# Nanobody variants against the Schistosoma mansoni 14 kDa fatty acid-binding protein

Target sequence: MSSFLGKWKLSESHNFDAVMSKLGVSWATRQIGNTVTPTVTFTMDGDKMTMLTESTFKNLSCTFKFGEEFDEKTSDGRNVKSVVEKNSESKLTQTQVDPKNTTVIVREVDGDTMKTTVTVGDVTAIRNYKRLS

Starting nanobody sequence: EVQLVESGGGVVQPGGSLRLSCAASGFTFRDYLMSWVRQAPGKGPEWVSSILDGGDNTYYADSVKGRFTISRDNSKNTLYLQMNSLRPEDTALYYCARESVFRPDDEPKSSQGTLVTVSS

Backbone model:
Amino acid sequence: MSSFLGKWKLSESHNFDAVMSKLGVSWATRQIGNTVTPTVTFTMDGDKMTMLTESTFKNLSCTFKFGEEFDEKTSDGRNVKSVVEKNSESKLTQTQVDPKNTTVIVREVDGDTMKTTVTVGDVTAIRNYKRLS
Amino acid sequence: EVQLVESGGGVVQPGGSLRLSCAASGFTFRDYLMSWVRQAPGKGPEWVSSILDGGDNTYYADSVKGRFTISRDNSKNTLYLQMNSLRPEDTALYYCARESVFRPDDEPKSSQGTLVTVSS
């Protein structure tokens, strides 16, 4: 888990418009989403991880234990049931479930790069982050 | 009834300026993200700019950044687009839109549009 801790800035985004469209995000709001470059901060307190996402559009925070379901409000306004599984010390898989969709977010750290894939149905986006701290 | 009525279009020479207005009624304007969209003849719609409900966060397409300014006056239920340094490629039908990103049960609404023609 220490490999995730710290602050990360979005550096690359591919096919995110298609994922947002699949999730029902309006065309104009998708343009905003394609423009903003959020930061994500991971911290640990005991067995709980906090993921803080900050951008000029929306700031969101969630705190969770691995393997335990929690309620999450997404930046696009969905209320989802979410679980984060620890696959390894450098790989996390988050599954978000709402009435219409299941979204799978895989985060994998390699040095100063965190590769993030977001999959909804048959649509996948790649959103890579670089470590700031 | 939700209504969006735009005004301020017209013919202007290259390098000129226009200010578009979009008057809103039938909903709580201050709670909605608002956008300007344009459609040039023979082209699909092009997003121009958006502004969050509080007015402090604005977003622009690269093609207009630095030349156009979106603003809103929540006390007057009015959205604005100040267009400076206009170019012939800015010629389009411009319309405003109410977005539903924070109001999932509401349908998006847009105005009918006002024509902006930039020509010498």

The site on this fatty acid-binding protein centres on a helix bearing Trp27, Ala28, Thr29, Gln31 and Ile32, flanked by loops that include Ser26, Val36, Thr56 and Phe57. In the starting binder, framework residues Val37 and Trp47 lie against target Trp27, while Leu33, Ser50 and Tyr59 gather around target Ile32. Numbering is sequential along each chain and follows no antibody scheme.

All structures and outcomes here come from computed predictions, not from measurements.

## Trial 1: D53E+S100K

With D53E+S100K, the modelled interface improves, and this variant becomes the parent sequence, the best design so far and the basis for further replacements. Neither binder position, 53 in CDR2 or 100 in CDR3, holds a consistent target contact before or after. Binder Phe102 loses its packing against target Phe57, so the contacts do not explain the gain.

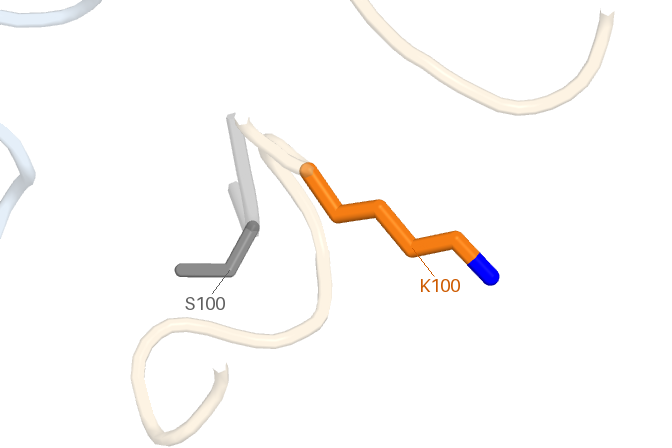
S100K is shown with the old side chain gray and the new one orange; target residues, blue in close-ups, are too distant to appear. Throughout, dashed lines are the polar contacts of just the one model drawn; the text follows the consensus of the predictions, so the two can differ.

## Trial 2: P108M

P108M scores slightly above the parent sequence and is carried forward. Neither proline nor methionine at this late CDR3 position engages the target persistently in this comparison. Removing the proline ring may let the loop settle more favorably.

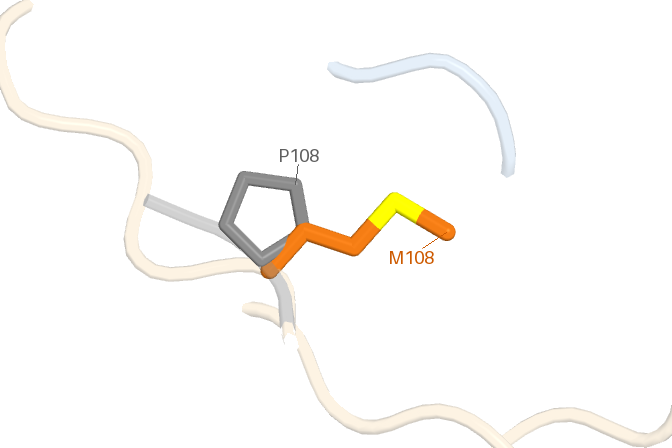
P108M is shown with no target residue near enough to draw.

## Trial 3: V101A+D106G

The modelled interaction gets weaker with V101A+D106G, and the pair is dropped. In CDR3, Val101 rests against target Phe57, whereas the smaller alanine only grazes it and nearby residues. Binder position 106 has no regular partner either way.

Binder Glu99 and Arg103 gain contacts around target Gly24 and Ser26, but binder Tyr59 loses packing against target Val36 and Thr56. Reduced hydrophobic contact or a loop loosened by glycine could be responsible.

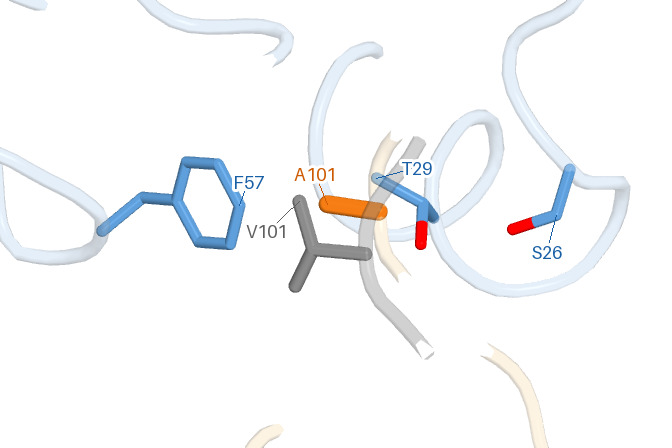
V101A is shown with target Ser26, Thr29 and Phe57.

## Trial 4: Y59T+K100H

Y59T+K100H scores below the parent sequence and is not kept. Binder Tyr59, on the strand after the CDR2 loop, lies against target Ile32, Val36, Thr56 and Phe57 and hydrogen-bonds to the Thr56 backbone. Threonine keeps these neighbours but loses the bond, probably because its hydroxyl cannot reach as far.

In the current parent sequence, the Lys100 backbone bonds to target Ser26, a link that His100 lacks. The binder also shifts, and its Glu99 loses a hydrogen bond to the same serine. Either replacement could account for the decline.

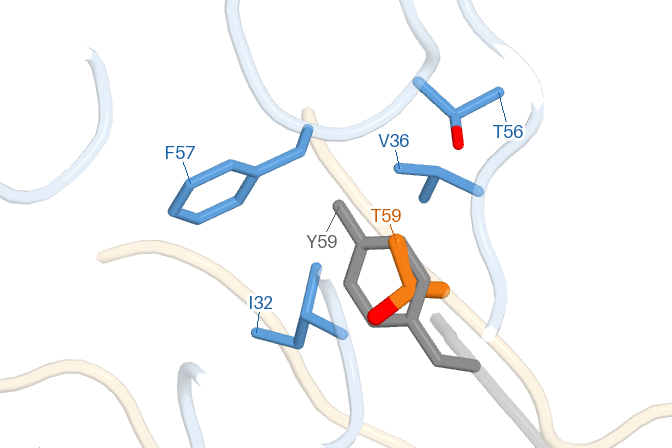
Y59T is shown with target Ile32, Val36, Thr56 and Phe57.

## Trial 5: L33A+E99L

Under L33A+E99L, the modelled interface deteriorates sharply, and the parent sequence stands. Leu33 in CDR1 normally covers target Ile32. Glu99 in CDR3 rests on target Ala28 and hydrogen-bonds to target Ser26 and Thr29 and to the backbone of Ala28 and Thr29.

A carboxylate suits the start of a helix, where backbone NH groups lack partners, and a leucine side chain cannot accept such bonds. Alanine, meanwhile, offers less hydrophobic surface than Leu33. Both losses plausibly matter, but the variant cannot be placed reliably on the target.

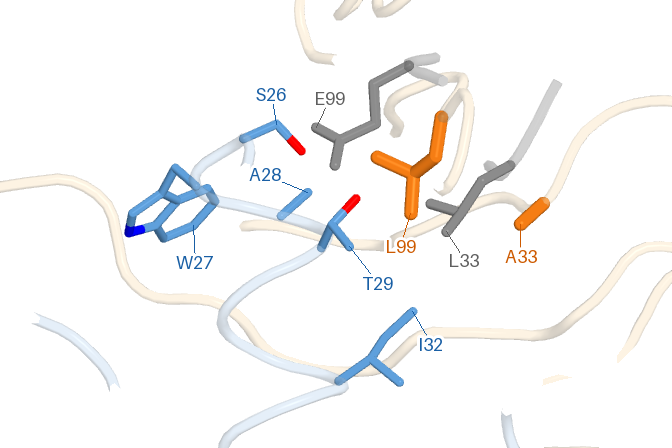
E99L and L33A are shown with target Ser26, Trp27, Ala28, Thr29 and Ile32.

## Trial 6: S50L+E99I

S50L+E99I makes the modelled interaction weaker and is set aside. Leu50, at the base of CDR2, keeps serine's contact with target Ile32 and also reaches Ala28. Binder Ile99 sits against target Trp27 and Ala28 but makes none of glutamate's hydrogen bonds.

The binder moves: its Arg103 gains a salt bridge to target Asp76, while its Val37, Leu52 and Tyr59 each lose packing. The added nonpolar surface apparently fails to compensate, although the effects of the two replacements cannot be separated.

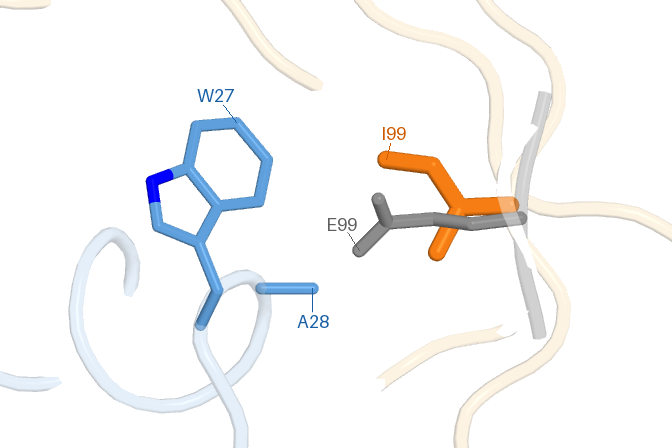
E99I is shown with target Trp27 and Ala28, with the old binder superimposed on the new pose.

## Trial 7: R103K+D105G

A slight improvement in the modelled interface follows R103K+D105G, and both CDR3 replacements enter the parent sequence. Arg103 only brushes target Gly24, and Lys103 has no lasting contact, nor does either residue at binder position 105 in this comparison. Added flexibility or the removal of a negative charge may help, but the contacts offer no explanation.

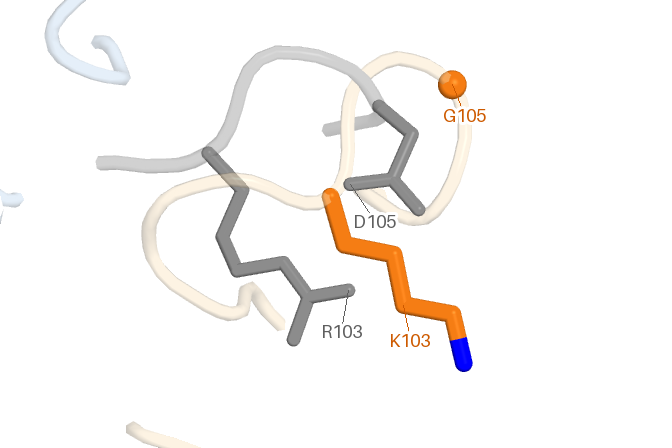
R103K and D105G are shown with the old binder overlaid on the new pose and no target residue within drawing range.

## Trial 8: F102L+E107L

The F102L+E107L variant scores below the parent sequence and is discarded. Binder Phe102 lies across target Asp76, Gly77 and Arg78, whereas leucine only skims the region from Gly24 to Arg30. Binder Leu107 packs against target Trp27, which glutamate hardly reaches.

Binder Val101 and Pro104 also gain contacts with that tryptophan, but Glu99 loses its bonds to the target helix backbone. CDR3 seems to rearrange toward Trp27 at the expense of more useful interactions.

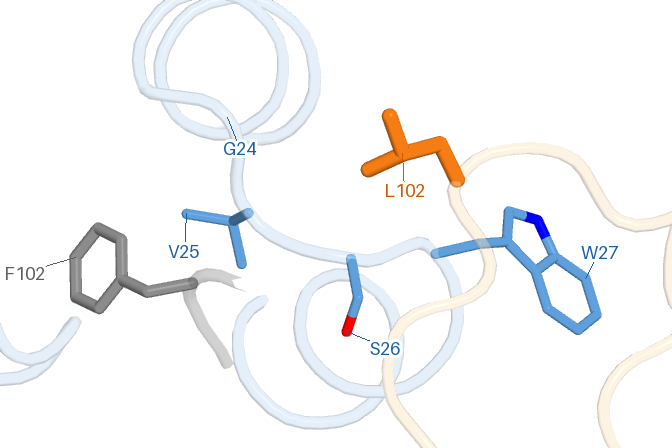
F102L is shown with target Gly24, Val25, Ser26 and Trp27, with the old binder superimposed on the new pose.

## Trial 9: D31S

D31S leaves the modelled interaction essentially unchanged, and the parent sequence keeps Asp31. Neither side chain at this CDR1 position has a stable target partner, which fits the neutral result. A hydrogen bond from binder Asn57 to the target Thr56 backbone disappears without evident cost.

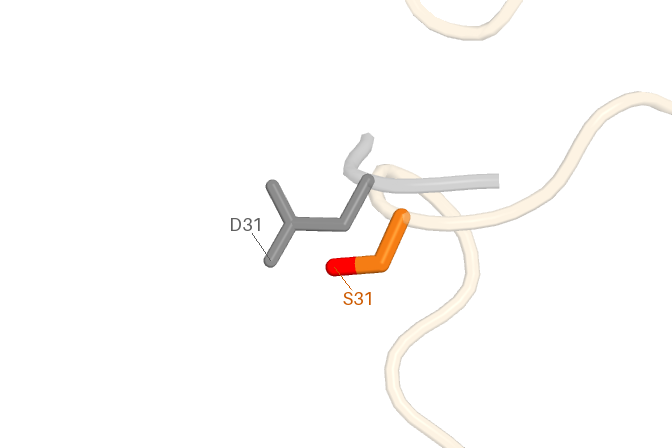
D31S is shown with no target residue close enough to include.

## Trial 10: S50W

S50W scores far below the parent sequence and is rejected. The small binder Ser50 sits against target Ile32, which binder Leu33 and Tyr59 also contact. The variant has no dependable predicted placement, but an indole ring probably cannot fit into this shared space.

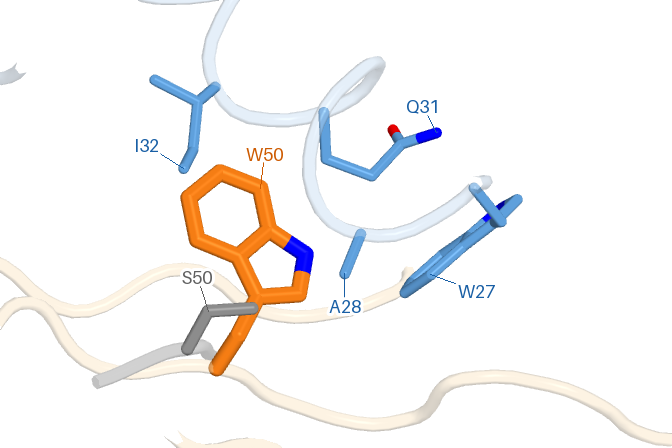
S50W is shown with target Trp27, Ala28, Gln31 and Ile32.

## Trial 11: S50V

With S50V, the modelled interaction gets much weaker, so Ser50 stays. Valine still meets target Ile32, but binder Tyr59 loses packing against target Thr56 and Phe57, and binder Glu99 loses its bond to the target Thr29 backbone. New hydrogen bonds to target Thr56 and Gly24 do not offset this. Even a modest increase in bulk, or the loss of the serine hydroxyl, appears to disturb the surrounding interface.

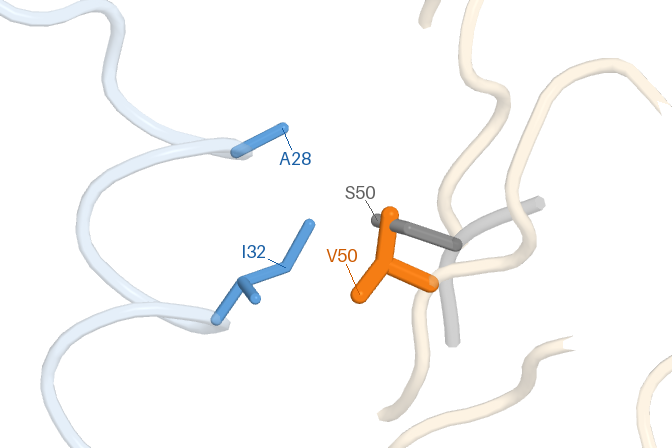
S50V is shown with target Ala28 and Ile32.

## Trial 12: E53P

E53P makes the modelled interaction stronger and joins the parent sequence. Neither residue at this CDR2 position maintains a target contact. In CDR3, however, Phe102 exchanges target Asp76 for Phe57, and Pro104 gains packing against target Gly77 and Arg78. Proline restricts the backbone and may act indirectly by shaping the binding loops.

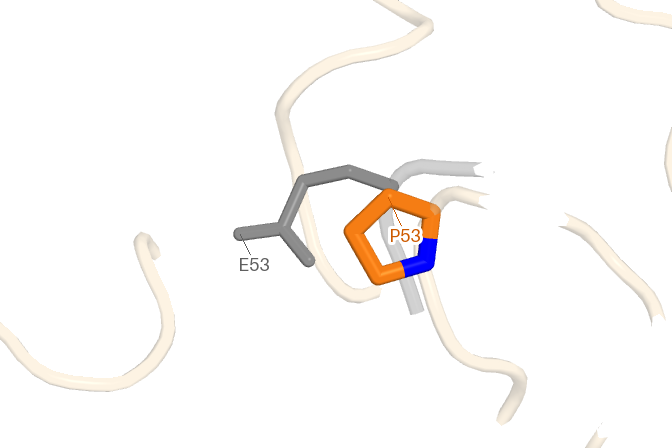
E53P is shown with no target residue near enough to draw.

## Trial 13: P104S

The modelled interface deteriorates slightly with P104S, which is not retained. Binder Pro104 rests against target Gly77 and Arg78, while serine instead hydrogen-bonds to the backbone of target Leu23. That bond may recover part of what the proline ring provides through packing and rigidity.

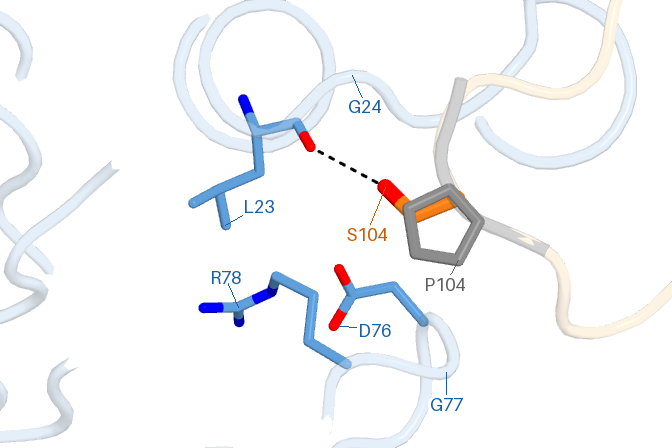
P104S is shown with target Leu23, Gly24, Asp76, Gly77 and Arg78.

## Trial 14: Y59N+E99L

Y59N+E99L scores far below the parent sequence and goes no further. It removes both the binder's aromatic ring between target Ile32 and Phe57 and its carboxylate at the start of the target helix. The resulting pose is too uncertain to assign contacts. Every variant lacking Glu99 fares worse, which suggests that its hydrogen bonds matter, although each also carries a second replacement.

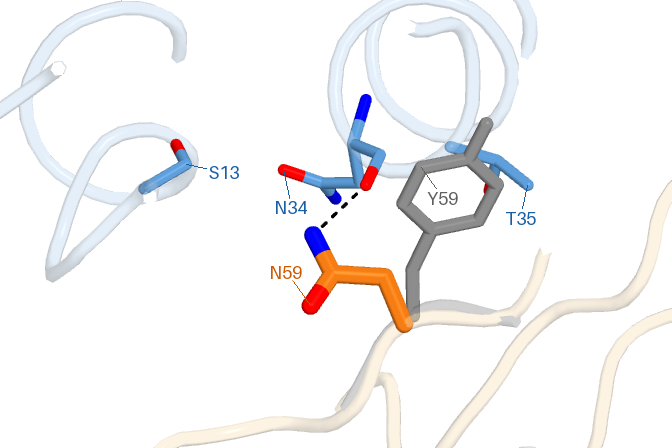
Y59N is shown with target Ser13, Asn34 and Thr35, with the old binder overlaid on the new pose.

## Trial 15: F102Q+K103H

F102Q+K103H greatly weakens the modelled interaction, leaving the parent sequence in place. Binder Phe102 now lies against target Phe57 and Lys58, whereas Gln102 makes a backbone-to-backbone hydrogen bond with target Gly77. Both lysine and histidine at binder position 103 only graze target Asp76.

Binder Tyr59 trades packing against target Phe57 for a bond to its backbone, and binder Glu99 loses its bond to target Ala28. Lost aromatic packing is a plausible cause, though a contribution from histidine cannot be excluded.

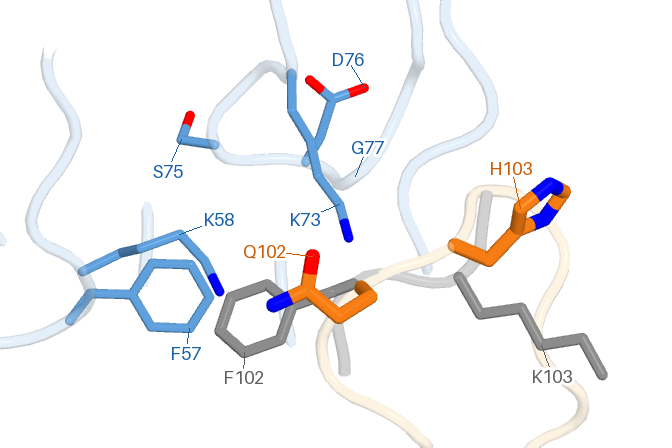
F102Q and K103H are shown with target Phe57, Lys58, Lys73, Ser75, Asp76 and Gly77.

## D53P+S100K+R103K+D105G+P108M

The best design overall combines trials 1, 2, 7 and 12: EVQLVESGGGVVQPGGSLRLSCAASGFTFRDYLMSWVRQAPGKGPEWVSSILPGGDNTYYADSVKGRFTISRDNSKNTLYLQMNSLRPEDTALYYCAREKVFKPGDEMKSSQGTLVTVSS

It scores far above the starting design, and its interface is predicted with confidence. In this model, binder Met108 lies against target Trp27, and the binder Gly105 backbone bonds to that of target Gly24, although neither contact is steady when the replacement first appears.

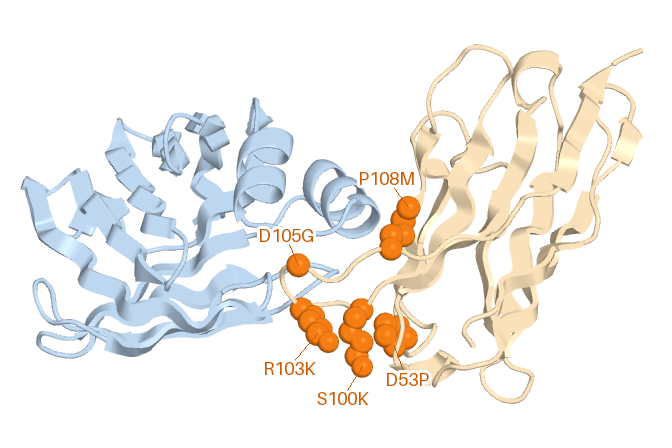
The final complex is shown with the target pale blue, the binder pale orange and side chains that differ from the start as orange spheres.

## What this target wants from a binder

The predictions favor hydrophobic cover for target Trp27, Ile32 and Phe57, supplied by binder Leu33, Val37, Trp47, Leu52 and Met108, together with aromatic rings at 59 and 102. Tyr59 also bonds to the target Thr56 backbone, and Glu99 supplies hydrogen-bond acceptors at the start of the target helix. Support for positions 33, 59, 99 and 102 comes from paired replacements, and that for 37, 47 and 52 from contacts alone.

Single replacements favor a small serine at binder position 50, proline at 53 and, slightly, proline at 104 and methionine at 108. The predictions disfavor larger nonpolar residues at 50, as well as combinations that make 99 hydrophobic or remove either aromatic ring. The modelled gains come from loop positions with little direct contact, while the central contacts are preserved.